# Tuning a nanobody against stage V sporulation protein G

The starting design is a nanobody that sits with its CDR3 loop against target S46, D49, D58 and the loop around K40. Its CDR2 rests on target F61 to V63, CDR1 touches Y57, and the framework reaches N65. The target is stage V sporulation protein G from Halarsenatibacteraceae. Every structure and outcome here is a computer prediction, untested by experiment.

Target sequence: MDITDVRIFPVSGSSNLKAFASLTLEDSFVVRGIKVIEGKNGLFASMPDREWKGSYYDVCFPVTNTLREDIQEQVLNGFNRASEKTG

Starting nanobody: EVQLVESGGGLVQPGGSLRLSCTASGMDGPIILMGWYRQAPGNQRELAATIFFPGITNYADSVKGRFTISRDKNTVYLQMNSLKPEDTAVYYCHLLLKIPEYGYLNYWGQGTQVTVSS

In silico complex, binder last:
């Protein structure tokens, strides 16, 4: 399953939320609301989630390791490129 | 601290069956998936089966139709039927968590040996 587009929407400010992202799968399915977060072990992409009974659960997610790693890599590379352009 | 307790391995003849289990405890966040990887001597660790909450499953092509993964709360089971010598490996329980400040973290069991020989 191929990621065919990634878009980065940087968030200004000092919070650990650095950007929103979207991705398109197979030129056919768009996932919006991905967050680029600066965590304690570095940046990561958090899939869209919702609150249920006091906890947060991903509403969509990759079912293969290959796609999970590809999403992290492409979203974070996109964020890094967007940050370098503005700097 | 996260702990994974595996059981169910052993020696079995070709065509036989085994049932592996793995119980997870000590999680600091919601479970994304649990599953089983396997590693034969001299090979890289490879996926055998995964189960996502609330029940979506994924299998390696080499085990489809023979292995069934299932879940009861924080325990996953791998029913292995029609076992072949090629299934001989150490089977590792796998856990993926989402932890708010750390992201997605992988945890592994200590492994349980499955040996299929005539």

Numbering runs sequentially along each chain rather than following an antibody scheme. Mutations are always in the binder, and each trial builds on the incumbent, the best design so far.

## CDR3 and the charged patch

Binder K98 forms salt bridges with target D49 and D58 and hydrogen bonds to S46 and the M47 backbone. Does K to Y at position 98 do anything to binding?

Prediction: yes, it weakens it. No reliable pose emerges, probably because neutral tyrosine cannot replace a positive charge between aspartates.

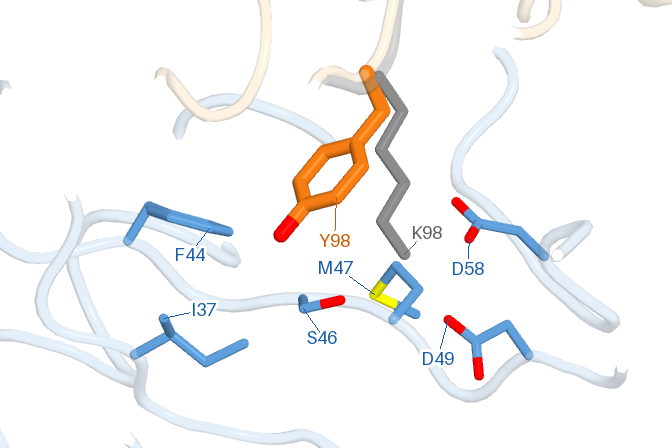
K to Y at 98, overlaid on the earlier pose near target S46, D49 and D58, with the old side chain gray, the new one orange and target residues blue. Throughout, dashed lines are the polar contacts of just the one model drawn; only those that persist from model to model count as bonds in the text.

Binder N58 grazes target V63 and T64. What does N to F at position 58, together with K to Y at 98, do to affinity?

Prediction: it lowers it. The pose is again uncertain. Losing the lysine could be enough, so we learn little about phenylalanine.

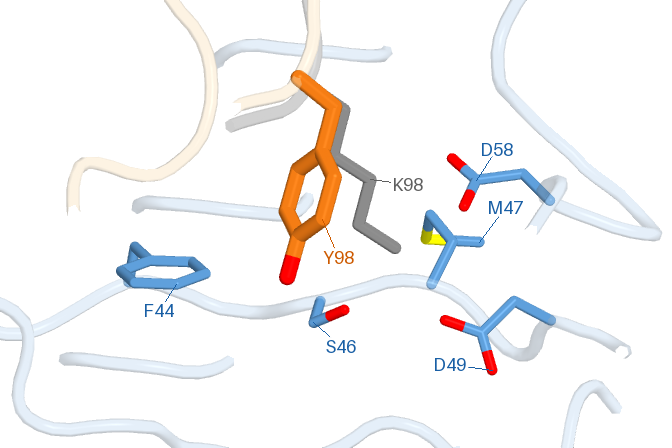
K to Y at 98, overlaid on the earlier pose beside target S46, D49 and D58.

Binder E101 pairs backbones with target K40, while Y102 lies against K40 and N41. With E to V at position 101 and Y to R at 102, would the binder hold more firmly?

Prediction: no, less firmly. The binder cannot be placed confidently. Removing an acid and adding a base beside target K40 may create repulsion.

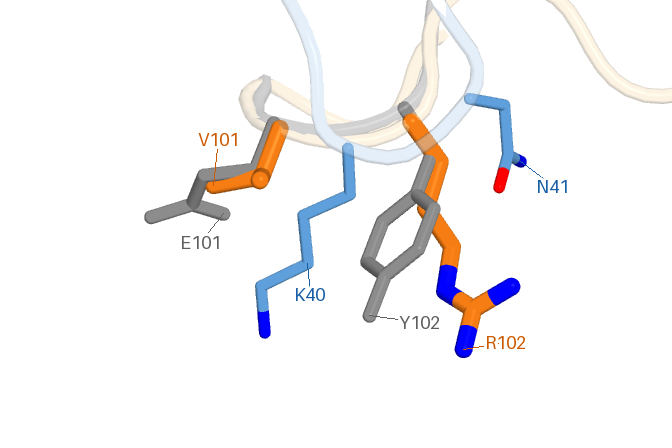
E to V at 101 and Y to R at 102, by target K40 and N41.

## Around the CDR loops

Binder P30 rests on target Y57, and L96 on R68. Is a variant with P to L at position 30 and L to V at 96 likely to gain or lose affinity?

Prediction: likely to lose it. No dependable pose results. Proline may brace CDR1, or valine may fall short of target R68.

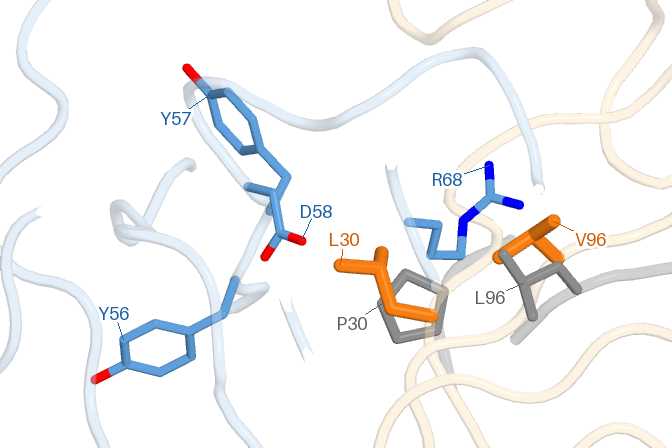
P to L at 30 and L to V at 96, with target Y57 and R68.

Besides P30 on target Y57, binder L33 brushes R68, G103 brushes F44, and F53 has no consistent contact. Do P to V at position 30, L to S at 33, F to Y at 53 and G to S at 103 push affinity up or down?

Prediction: down. The placement is doubtful, and no single mutation can be blamed.

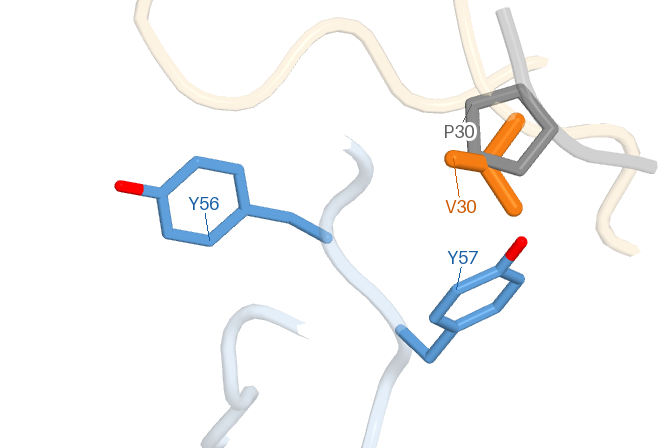
P to V at 30, near target Y56 and Y57.

Back at binder N58, on the fringe of target V63 and T64, does N to L at position 58 alone affect binding?

Prediction: not really, it's neutral. Leucine only skims V63, apparently burying too little to matter. The starting design remains the incumbent.

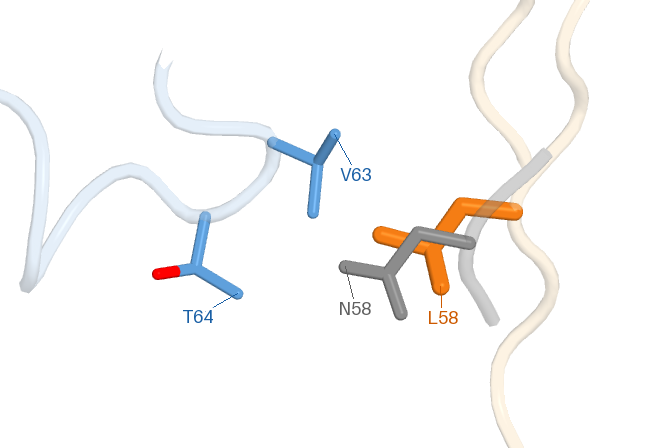
N to L at 58, beside target V63 and T64.

Binder Y104 hydrogen bonds to target D58 and the M47 backbone, T50 grazes V63, L96 meets R68, and E101 meets K40. What do T to V at position 50, L to R at 96, E to D at 101 and Y to F at 104 do to affinity?

Prediction: they lower it. No trustworthy pose appears. Plausible causes include losing tyrosine's hydroxyl and setting an arginine against target R68.

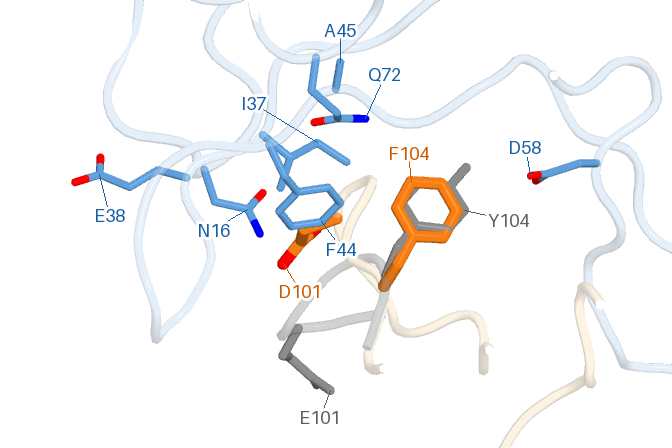
Y to F at 104 and E to D at 101, overlaid on the earlier pose with target E38, F44 and D58.

## The surface from target Y56 to V63

Binder I32 makes only glancing contact with target D58. With I to Q at position 32, would the binder hold more firmly?

Prediction: yes, more firmly. Glutamine hydrogen bonds to the backbone of target Y56 and D58 and lies against Y57, while binder P30 gains contact with S55. The amide probably satisfies backbone groups that isoleucine cannot. This variant becomes the incumbent.

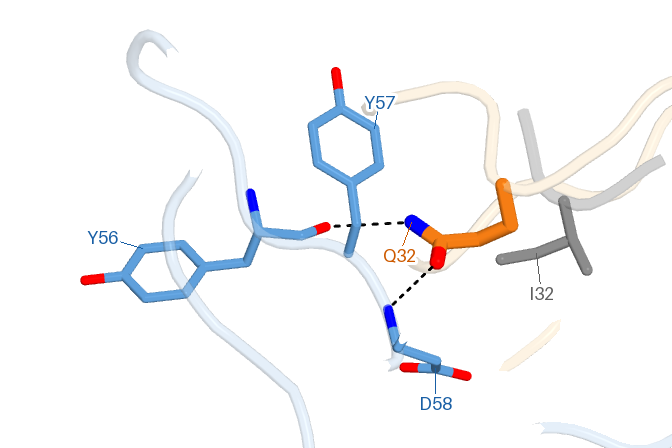
I to Q at 32, with target Y56, Y57 and D58.

In this incumbent, binder F52 sits on target F61, and F53 on Y57. Is F to W at both positions 52 and 53 likely to gain or lose affinity?

Prediction: likely neither. The larger rings keep those contacts and also reach target V63 and W52, respectively. More contact brings no evident benefit, so the incumbent stays.

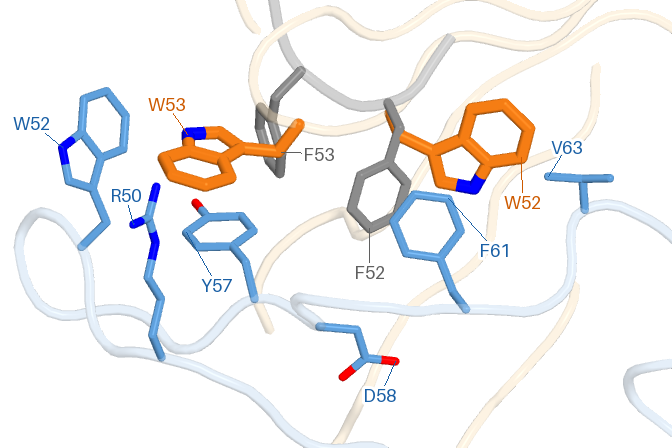
F to W at 52 and 53, near target W52, Y57, F61 and V63.

Binder F52 touches target F61, I56 has no lasting contact, N58 skims V63, and Y102 leans on K40 and N41. Do F to I at position 52, I to E at 56, N to L at 58 and Y to Q at 102 push affinity up or down?

Prediction: up. Binder I52 keeps target F61, L58 and L33 settle on V63, E56 stays clear, and Q102 touches only lightly. Binder Q32 trades its backbone bonds for a hydrogen bond to target D58 and contact with F61. Better hydrophobic packing may explain the gain, but the credit is shared. All four mutations carry forward.

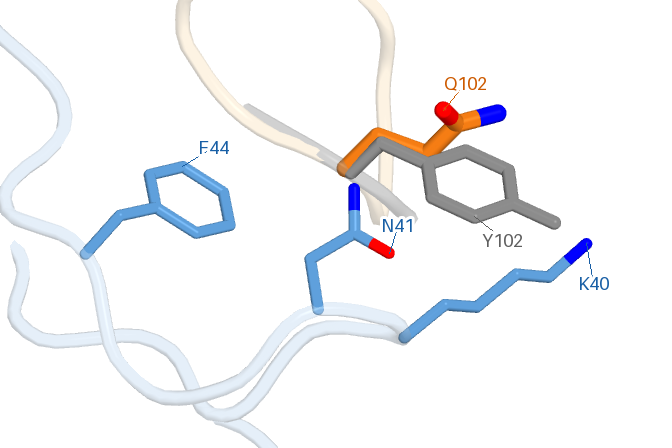
Y to Q at 102, near target K40, N41 and F44.

Binder L33 now rests on target V63. Does L to E at position 33 change binding?

Prediction: yes, it weakens it greatly. Glutamate forms a salt bridge with target R68, but binder L96 loses R68 and Q32 loses F61. The new charge pair seemingly cannot repay the disrupted packing.

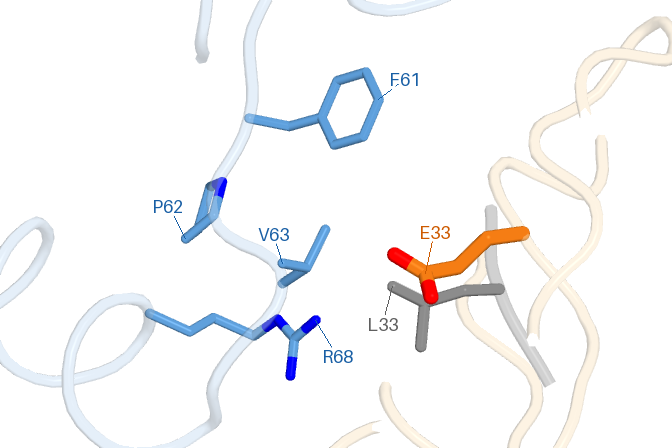
L to E at 33, with target V63 and R68.

Binder L33 and, more faintly, T50 both touch target V63. What do L to Y at position 33 and T to N at 50 do to affinity?

Prediction: they lower it sharply. Tyrosine meets target F61 and hydrogen bonds to R68 and the P62 backbone, while N50 loses touch. The same L96 and Q32 packing disappears, suggesting that polar groups at 33 unsettle their neighbours, though N50 may contribute.

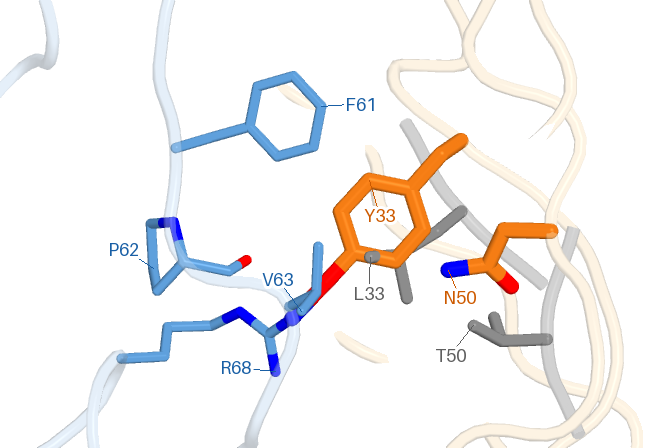
L to Y at 33 and T to N at 50, near target F61, P62, V63 and R68.

## CDR3 beside target K40 and D58

Binder E101 pairs with the target K40 backbone, and Y104 lies on D58, bonding to it and the M47 backbone. With E to S at position 101 and Y to N at 104, would the binder hold more firmly?

Prediction: no, far less firmly. Serine preserves the backbone pairing. Asparagine still bonds to target D58 but loses M47 and the ring's packing, making 104 the likelier, though unproven, cause.

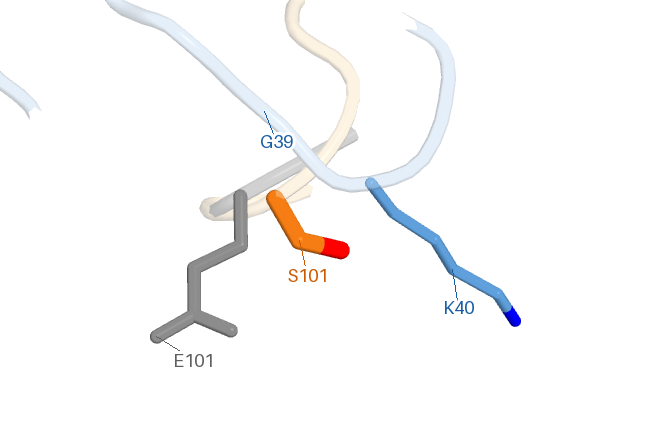
E to S at 101, beside target G39 and K40.

## CDR2 and target V63

Binder D28 has no stable contact, and L58 sits on target V63. Is a variant with D to T at position 28 and L to F at 58 likely to gain or lose affinity?

Prediction: likely to gain it. Phenylalanine stays on target V63 as binder L33 lets go, and binder Y37, H94 and N106 gain contacts with N65. T28 stays clear, so the ring may be reseating the binder, though its effect is not isolated. Both mutations join the incumbent.

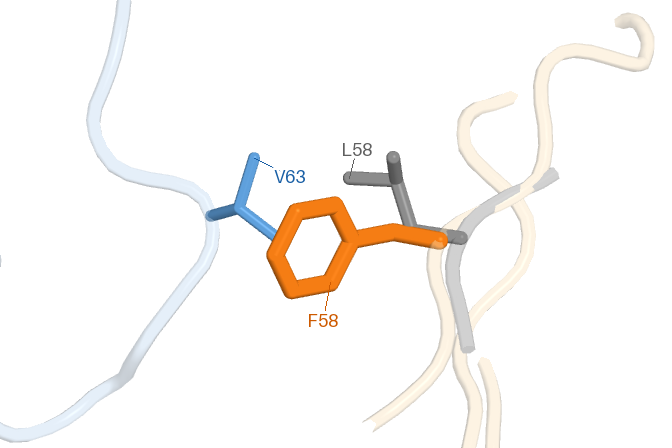
L to F at 58, against target V63.

With binder F58 resting on target V63, does F to N at position 58 push affinity up or down?

Prediction: far down. Asparagine still touches V63, but Q32's packing on target F61, Y37's packing on N65 and H94's bond to N65 vanish. The ring appears to support contacts well beyond its own.

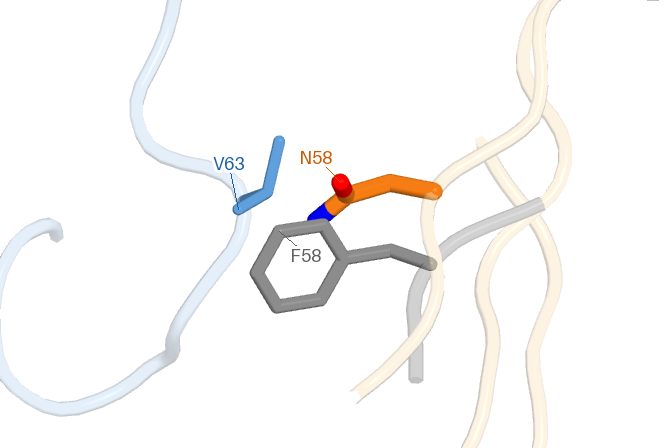
F to N at 58, against target V63.

Binder F58 covers target V63, and G103 just reaches F44. Do F to W at position 58 and G to S at 103 affect binding?

Prediction: yes, they weaken it greatly. No credible pose remains. Tryptophan may be too bulky, or CDR3 may need glycine's flexibility.

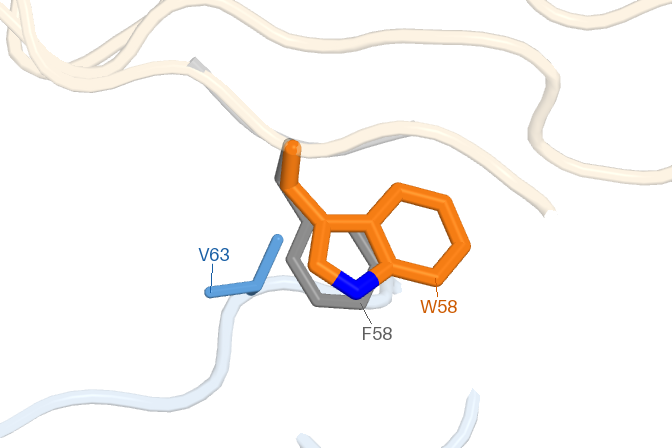
F to W at 58, overlaid on the earlier pose at target V63.

## What this target wants

The best design carries T28, Q32, I52, E56, F58 and Q102. It is predicted to bind far better than the start, with moderate confidence in its interface.

Final nanobody: EVQLVESGGGLVQPGGSLRLSCTASGMTGPIQLMGWYRQAPGNQRELAATIIFPGETFYADSVKGRFTISRDKNTVYLQMNSLKPEDTAVYYCHLLLKIPEQGYLNYWGQGTQVTVSS

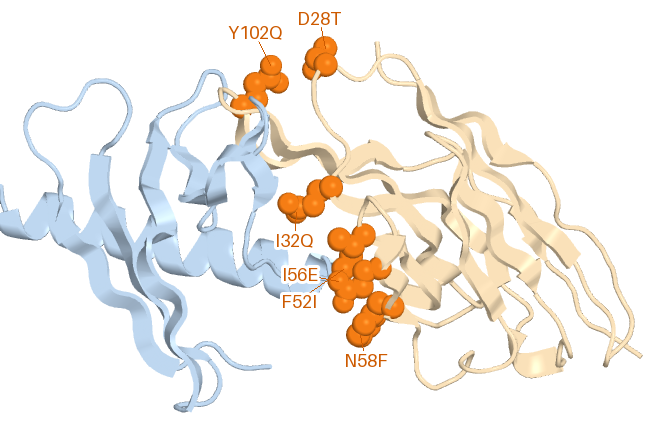
The final complex, with the target pale blue, the binder pale orange and mutated side chains as orange spheres.

The predictions favor a positive K98 between target D49 and D58, the ring and hydroxyl of Y104 beside it, and an amide at binder 32 near D58. They favor hydrophobic side chains at 52 against target F61 and at 96 against R68, with phenylalanine at 58 on V63. Binder Y37, H94 and N106 supply hydrogen bonds to target N65, and the backbone at 101 pairs with K40.

They argue against removing the charge at 98, putting polar groups at 33, or returning 58 to asparagine. Replacing P30 or G103 also looks risky, although both were only changed alongside other residues. Extra contacts, even a salt bridge, bring no predicted gain here when they displace existing packing.